# A Nanobody Against a Pyrroline-5-Carboxylate Reductase Domain

A helical tyrosine marks this binding site, lying against several side chains of the starting nanobody. It belongs to the target, a bacterial protein containing a pyrroline-5-carboxylate reductase catalytic N-terminal domain.

Target sequence: MKHKIIIIGTGNVGSALNKGLARAGYEVRAVKKGEIAGDVSWADVIVLAIPFGAVQDVARELKTAADGKIVVDVTNALTPEMQLAMGFTTSGAEELQKALPRAHVVKSFNTVFAQHMSDGLVAGQQLTVFAAGDNETARNVVLELGKAIGFDAIDGGPLQNARQLESLGYFNIQLGYVLGNGTDIGFKLLH

Starting nanobody: DVQLVESGGGLVQPGGSLRLSCVASGFYFSKSIVGWVRQAPGKGLEWVSYITQLNITQYADSVEGRFAISRDNAKNTLYLQMNRLKPEDTAVYYCAKEYEFLLGYSDDVSDIAGQGTQVTVSS

Structure prediction before any mutation:
Amino acid sequence: MKHKIIIIGTGNVGSALNKGLARAGYEVRAVKKGEIAGDVSWADVIVLAIPFGAVQDVARELKTAADGKIVVDVTNALTPEMQLAMGFTTSGAEELQKALPRAHVVKSFNTVFAQHMSDGLVAGQQLTVFAAGDNETARNVVLELGKAIGFDAIDGGPLQNARQLESLGYFNIQLGYVLGNGTDIGFKLLH
Amino acid sequence: DVQLVESGGGLVQPGGSLRLSCVASGFYFSKSIVGWVRQAPGKGLEWVSYITQLNITQYADSVEGRFAISRDNAKNTLYLQMNRLKPEDTAVYYCAKEYEFLLGYSDDVSDIAGQGTQVTVSS
């Protein structure tokens, strides 16, 4: 029995995750951030594929509807000027967990460019994806999602490690967009 | 307030050229990634080109070799030189400073662009 997944956000990230998860046999619904009505109660897993600046508003909209559910934070915690929004004593994912105290927040997928989220490949090579979260069962569900899409899914440990994952995602963005390597790149953990 | 004002569009024959301009205000233009997106009739937004604060440029495959992006930080102005235009280049062109579209988290014109300038390539 596969989990029921709602993706909040219909941009390229949300669309790529929808494609990859649907191909893997998951029941997936996608909605825009202003159109969440009703579908959250159906889902076991909520994926936030939205701009970071929208996260707190969506968390307020979800409130108790997210209770007991897995909330996957795929955002890049950046300011409007494309700088890290959080210091090294918190993360966007940890702040989301505070906003949804009875949900199980897991940080994942933010280290991957959108065009590679549907299959986990760059030039035929498997990319690595990480999942960090404090609830072990929720973290393992997200690792399973990553594996089912096609990633080498690696346990990222407790939610505090979202600080490292958000910095790594930021470095991916720097490499791709600012430093001119383009977005046909990704990370691979050799292990 | 952030303002982005596009100009330079028009009707041109296939193989022709146009130069778009975008005058920016209300943000640190010289320290921003800025670029061009377009929306063809009945289609979603498509990124066209961007230029970083380090003057590194990137182009969509469909326009590479034909279009050239540049910036003049003293005038807070972004340019797009469009050469060897094709009918499939017909679109409303917007300049943008919002990176969330490039990352794939935003898909709404109202989040990323000004009013746009129409480019029509037709014989």
């Amino acid at each position: 029995m596969k989990h029921k997944i709602i993706i909040i956000g219909t941009g390229n990230v949300g669309s790529a995750l929808n494609k990859g998860l649907a191909r893997a046999g998951y029941e997936v619904r996608a909605v825009k951030k202003g159109e969440i009505a009703g579908d959250v109660s159906w889902a076991d897993v909520i994926v936030l594929a939205i701009p970071f600046g929208a996260v707190q508003d969506v968390a307020r909209e979800l409130k108790t509807a997210a209770d007991g559910k897995i909330v996957v934070d795929v955002t890049n915690a950046l300011t409007p000027e494309m700088q890290l929004a959080m210091g090294f004593t918190t993360s966007g994912a940890e702040e989301l967990q505070k906003a949804l105290p009875r949900a199980h927040v897991v940080k994942s997928f933010n280290t991957v460019f959108a065009q590679h989220m549907s299959d986990g490949l760059v030039a035929g090579q498997q990319l690595t994806v990480f999942a960090a979260g404090d609830n072990e069962t929720a973290r393992n569900v997200v690792l399973e999602l990553g594996k089912a899409i096609g990633f080498d899914a690696i346990d990222g440990g407790p939610l505090q490690n979202a600080r490292q994952l958000e910095s790594l995602g930021y470095f991916n963005i720097q490499l791709g967009y600012v430093l001119g390597n383009g977005t046909d790149i990704g990370f691979k953990l050799l292990h | 307030d952030v303002q982005l004002v596009e100009s330079g569009g028009g009707l041109v024959q296939p193989g022709g050229s146009l130069r778009l301009s975008c005058v920016a205000s209300g943000f640190y233009f010289s320290k921003s990634i800025v670029g061009w997106v377009r929306q063809a009739p009945g289609k979603g937004l498509e990124w066209v080109s961007y230029i970083t604060q380090l003057n590194i440029t990137q182009y969509a495959d469909s326009v590479e070799g034909r279009f050239a992006i540049s910036r003049d930080n003293a005038k807070n102005t972004l340019y797009l030189q469009m050469n060897r235009l094709k009918p499939e280049d017909t679109a409303v062109y917007y300049c943008a400073k919002e990176y969330e579209f490039l990352l794939g988290y935003s898909d709404d014109v109202s989040d990323i662009a000004g009013q746009g300038t129409q480019v029509t390539v037709s014989s």

Numbering is sequential along each chain, with no antibody scheme, making that tyrosine Tyr177. Binder Tyr50, Leu102 and Leu103 surround it, while binder Tyr105 sits among target Val13, Ala49, Ile50, Pro51, Val74 and Thr75. All mutations are in the binder. Structures and effects on binding alike are computed from a modelled interface, not measured.

## The CDR3 loop and its CDR2 neighbours

The first variant combines I56V in CDR2 with L103H in CDR3, and the predicted effect is strongly negative. Originally, binder Ile56 touches target Leu179, and binder Leu103 rests against target Ile173 and Tyr177. The variant cannot be placed reliably on the target. Polar histidine may suit this hydrophobic patch poorly, although neither mutation is isolated.

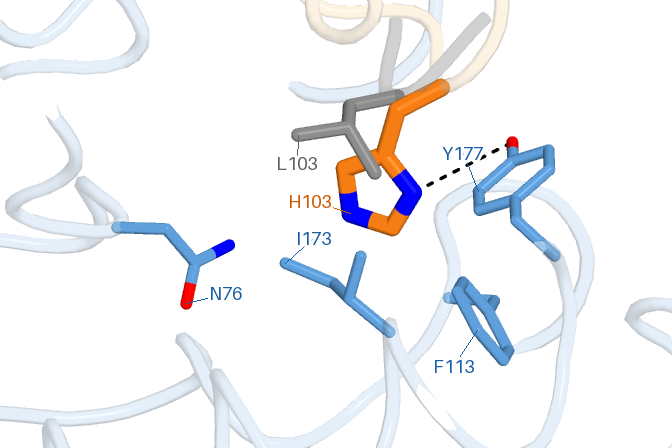
L103H near target Ile173 and Tyr177, with the old side chain gray, the new one orange and target residues blue. The close-ups each come from a single predicted structure, whose polar contacts are dashed; the text goes by what most predictions agree on, which may be fewer bonds.

For Y99H, also made from the starting design, the predicted effect is negative. Histidine still touches target Leu78, Pro80 and Met82, but loses the tyrosine's packing against target Thr79 and its hydrogen bond to that backbone. The shorter side chain probably lacks the reach.

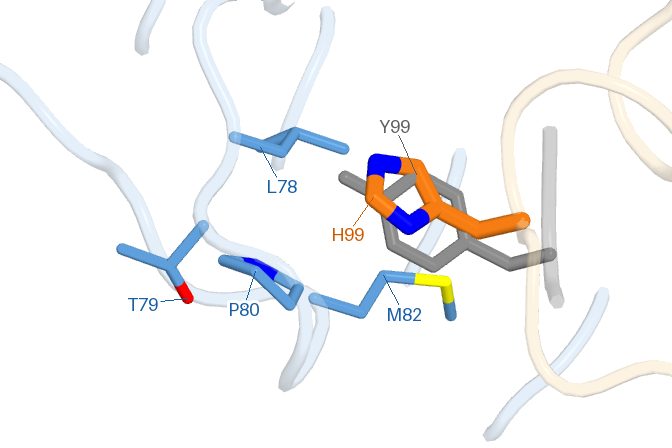
Y99H beside target Leu78, Thr79, Pro80 and Met82.

S106V has a negative predicted effect. Serine only grazes target Pro51, and valine only grazes target Gly11 and Pro51. Elsewhere, binder Asp108 and Asp111 gain salt bridges to target Lys32 and Lys33, while binder Gln58 loses its hydrogen bond to the target Gly180 backbone. These mixed changes do not clearly explain the result.

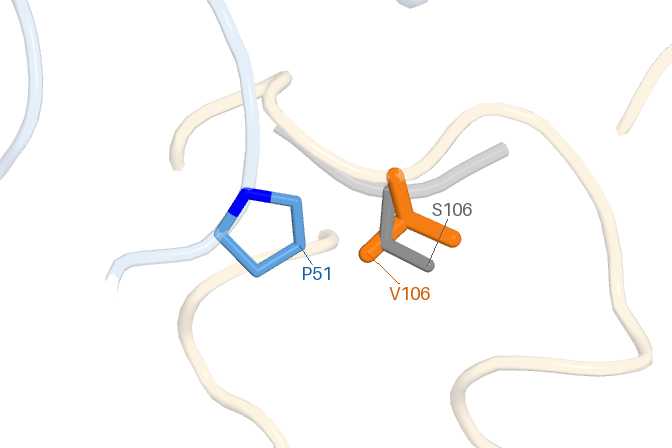
S106V beside target Pro51.

In CDR2, Q53I gives a negative predicted effect. Isoleucine packs against target Val178, which glutamine hardly reaches. However, binder Thr52 loses that same partner, binder Ile56 shifts from target Leu179 to Gly180, and the hydrogen bond from binder Gln58 disappears. The local gain may come at its neighbours' expense.

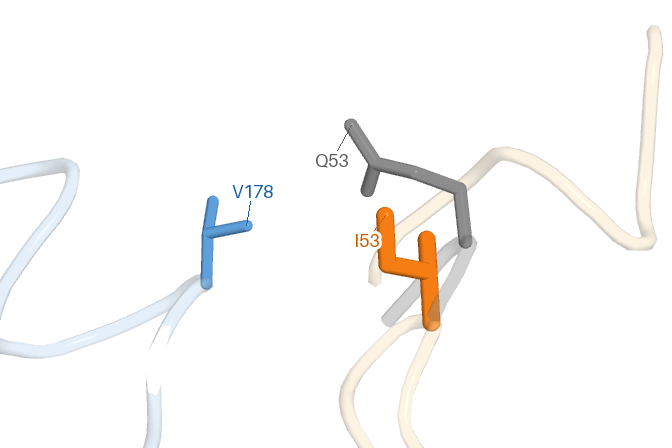
Q53I beside target Val178.

When E100I and G104L are combined, the predicted effect is negative. Binder residue 100 leaves target Pro51 for Met82 and Tyr177. Binder Leu104 keeps glycine's backbone hydrogen bonds to target Asn12 and Val13 and adds packing against the latter. Binder Gln58 and Tyr99 lose hydrogen bonds, suggesting a costly rearrangement that either mutation could cause.

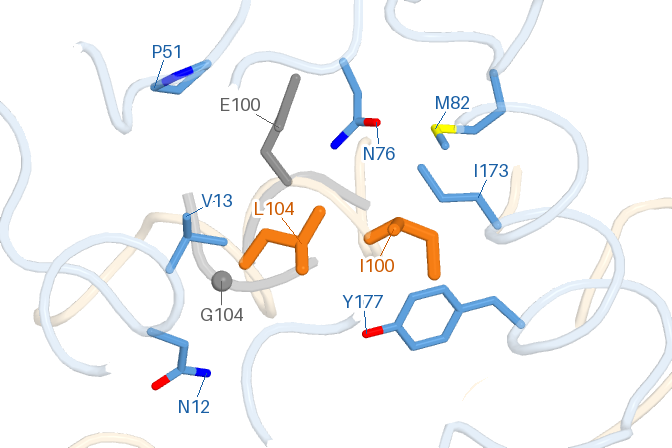
E100I and G104L with target Asn12, Val13, Pro51, Met82 and Tyr177.

## The pocket at target Asn76 and the nearby helix

Pairing L103N with Y105F has a strongly negative predicted effect. Binder Tyr105 normally hydrogen-bonds to target Asn76 and the Val74 backbone, and phenylalanine lacks the necessary hydroxyl. Asparagine meanwhile puts a polar amide where leucine meets target Ile173 and Tyr177. No dependable binding arrangement emerges, and either change could be responsible.

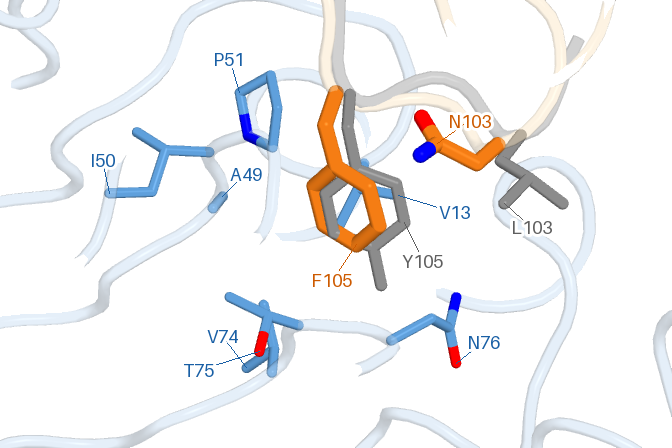
L103N and Y105F with target Val13, Pro51, Val74 and Asn76.

The predicted effect of L102I is negative. Like leucine, isoleucine touches target Tyr177 and hydrogen-bonds to it through its own backbone. The only loss is packing between binder Tyr99 and target Thr79, so the contacts explain little. Branching closer to the backbone may disturb the loop.

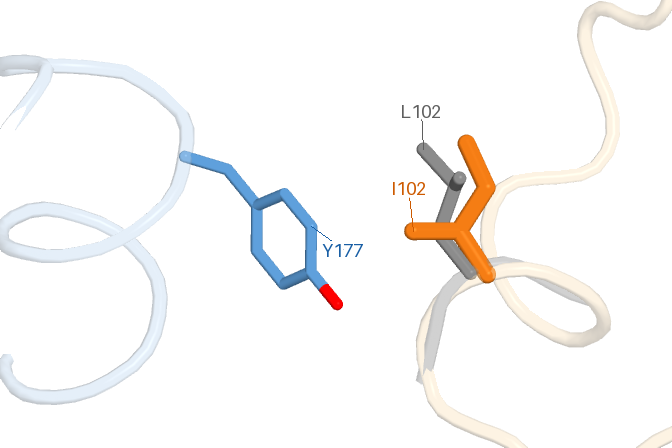
L102I against target Tyr177.

Y105L produces a strongly negative predicted effect, leaving the nanobody's placement uncertain. Leucine is hydrophobic but has neither the ring nor the hydroxyl. It probably cannot both fill the space beside target Val13 and Pro51 and satisfy the polar groups of target Val74 and Asn76.

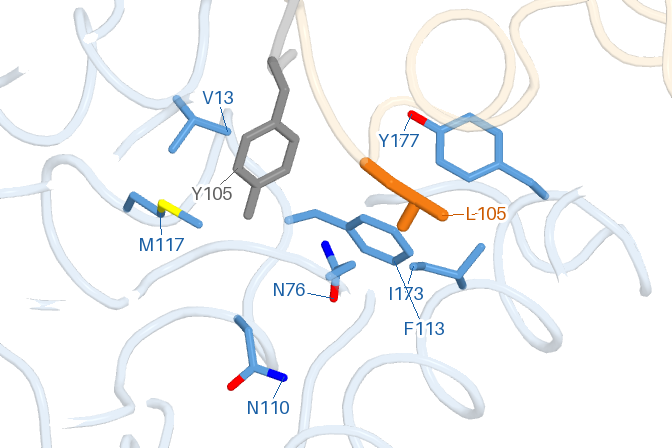
Y105L laid onto the earlier design's pose, with target Val13, Asn76, Asn110 and Phe113.

With G104S and Y105F together, the predicted effect is strongly negative. Serine preserves the backbone bonds to target Asn12 and Val13. Phenylalanine preserves the ring's packing but loses the hydrogen bonds to target Val74 and Asn76, and binder Gln58 and Tyr99 lose theirs too. This suggests that the hydroxyl matters, although replacing a flexible glycine may contribute.

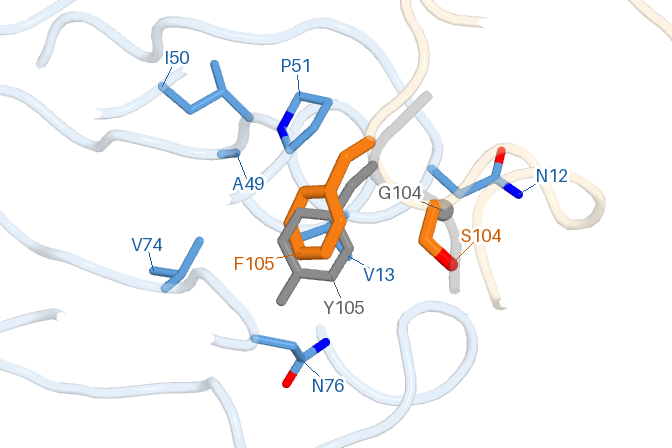
G104S and Y105F with target Asn12, Val13, Val74 and Asn76.

## The surface around target Tyr177 and Val178

T52S is about neutral in predicted effect. Serine retains threonine's packing against target Val178 and adds a hydrogen bond to its backbone, while binder Gln58 switches its bond from target Gly180 to Gly176. The mutation is not kept, and the starting sequence remains the best design so far.

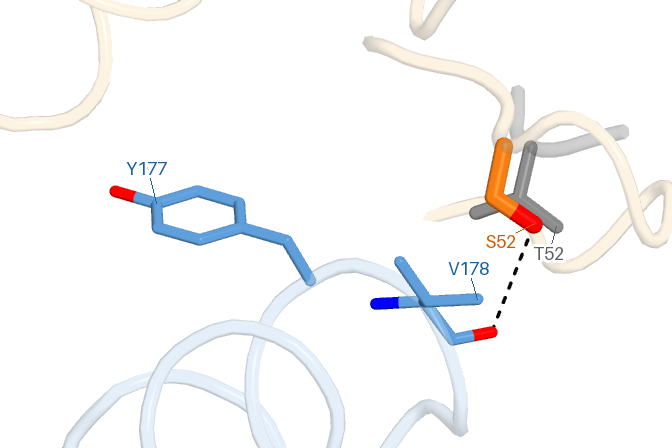
T52S beside target Tyr177 and Val178.

The variant carrying L103K and D107S shows a strongly negative predicted effect, with no trustworthy model of the complex. Lysine brings charge to the position facing target Ile173 and Tyr177, and serine replaces an aspartate that hydrogen-bonds to target Thr10. Both are plausible costs that cannot be separated here.

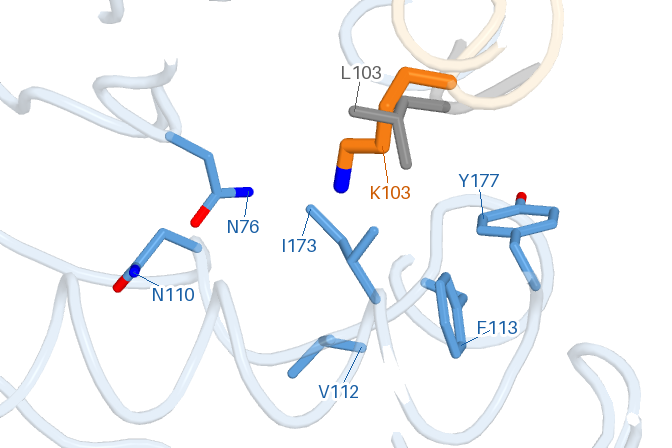
L103K near target Asn76, Phe113, Ile173 and Tyr177.

For L103F alone, the predicted effect is strongly negative. Leucine's fit against target Ile173 and Tyr177 gives way to an unresolved binding arrangement. Hydrophobicity therefore seems insufficient. Together with the histidine, asparagine and lysine variants, this suggests a space suited to leucine's size and shape as well as its nonpolar character.

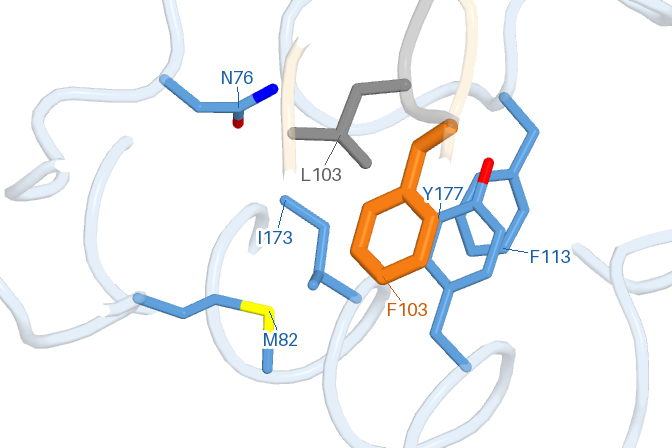
L103F near target Met82, Phe113, Ile173 and Tyr177.

Combining T52S with I56K gives a positive predicted effect, and this variant becomes the best design so far. Binder Ser52 again bonds to the target Val178 backbone, and binder Ile33 and Gln53 gain packing against that residue. Lysine keeps isoleucine's contact with target Leu179 and adds Gly180, perhaps through its longer reach. Since T52S alone is neutral, the gain probably depends on I56K, by itself or in cooperation with serine.

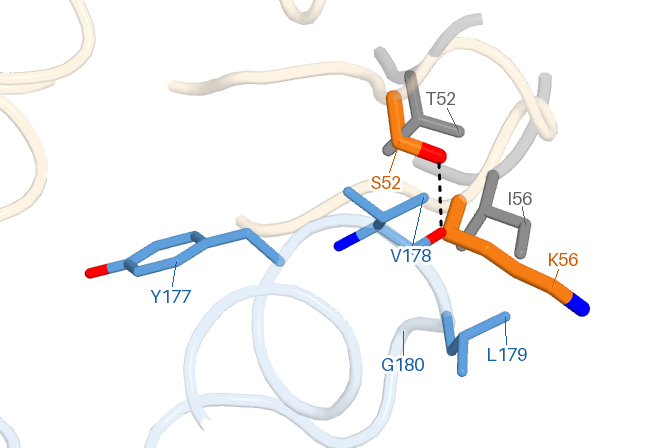
T52S and I56K beside target Tyr177, Val178, Leu179 and Gly180.

On this background, the predicted effect of S52L is positive, and leucine is carried forward with binder Lys56. It trades serine's contacts with target Val178 for packing against target Tyr177. Binder Ile33 and Tyr50 lose contact with that tyrosine, but Ile33 now touches target Glu81, and binder Gln53 hydrogen-bonds to the backbones of target Glu81 and Met82. Nonpolar packing on the ring and these new loop contacts apparently outweigh the losses.

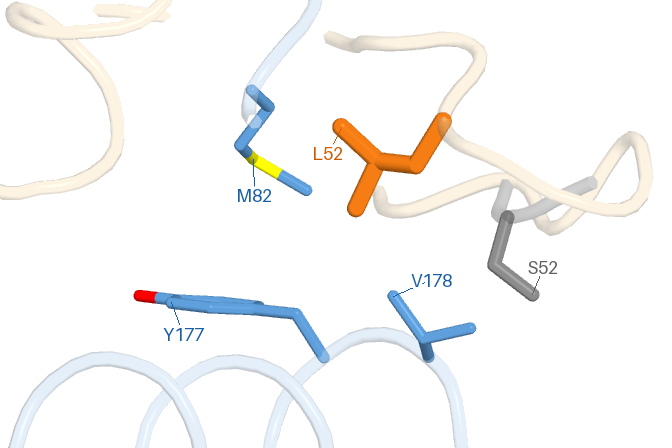
S52L with target Met82, Tyr177 and Val178.

## The loop at target Pro51

Adding E100F and Y105I to the best design so far has a strongly negative predicted effect, and neither is kept. Beforehand, binder Glu100 touches target Pro51 and hydrogen-bonds to the target Phe52 backbone, while binder Tyr105 occupies its pocket. Afterwards, no reliable placement is found. Neither new side chain can form hydrogen bonds, a plausible cost at either position.

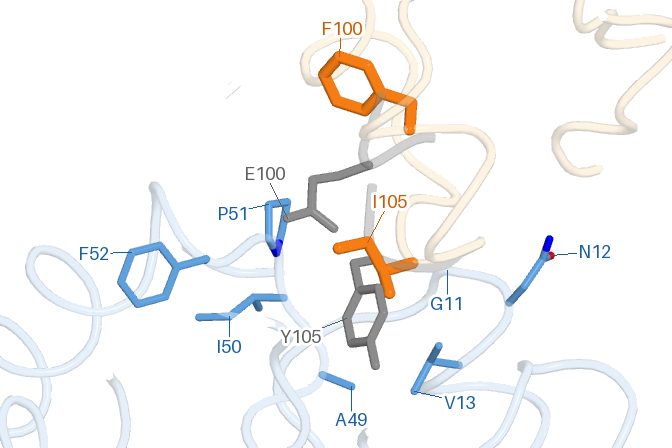
E100F and Y105I with target Val13, Ala49, Ile50, Pro51 and Phe52.

## The whole interface

The best design overall carries T52L and I56K, with a positive predicted effect relative to the start and a confidently modelled interface.

Final sequence: DVQLVESGGGLVQPGGSLRLSCVASGFYFSKSIVGWVRQAPGKGLEWVSYILQLNKTQYADSVEGRFAISRDNAKNTLYLQMNRLKPEDTAVYYCAKEYEFLLGYSDDVSDIAGQGTQVTVSS

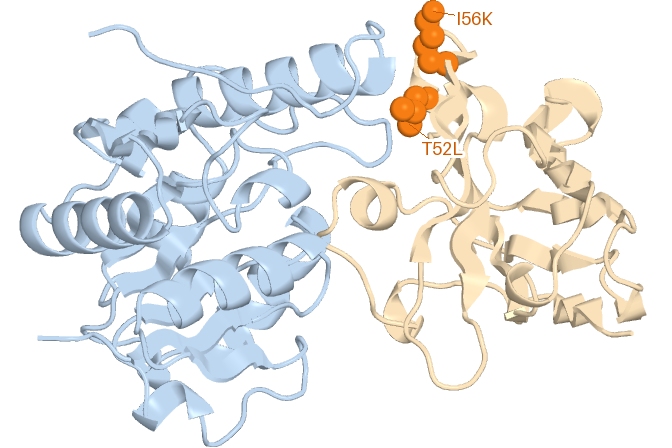
The final complex, with the target pale blue, the binder pale orange and the side chains changed by T52L and I56K as orange spheres.

The predictions favor preserving CDR3 as the core of the interface. Binder position 105 calls for tyrosine, whose ring fills the pocket while its hydroxyl reaches target Val74 and Asn76. Leucines at binder positions 102 and 103 suit the surface around target Tyr177, and binder Tyr99 supplies the reach to target Thr79. Binder Glu100, Gly104 and Asp107 provide hydrogen bonds worth retaining, though each is changed only alongside another mutation.

In CDR2, the predictions favor leucine at 52 against target Tyr177, a polar glutamine at 53 for the target Glu81 and Met82 backbones, and a long lysine at 56 near target Val178. They argue against removing the hydroxyl or ring at binder position 105, placing polar, charged or aromatic residues at 103, and adding hydrophobic contacts that displace neighbouring hydrogen bonds without replacing them.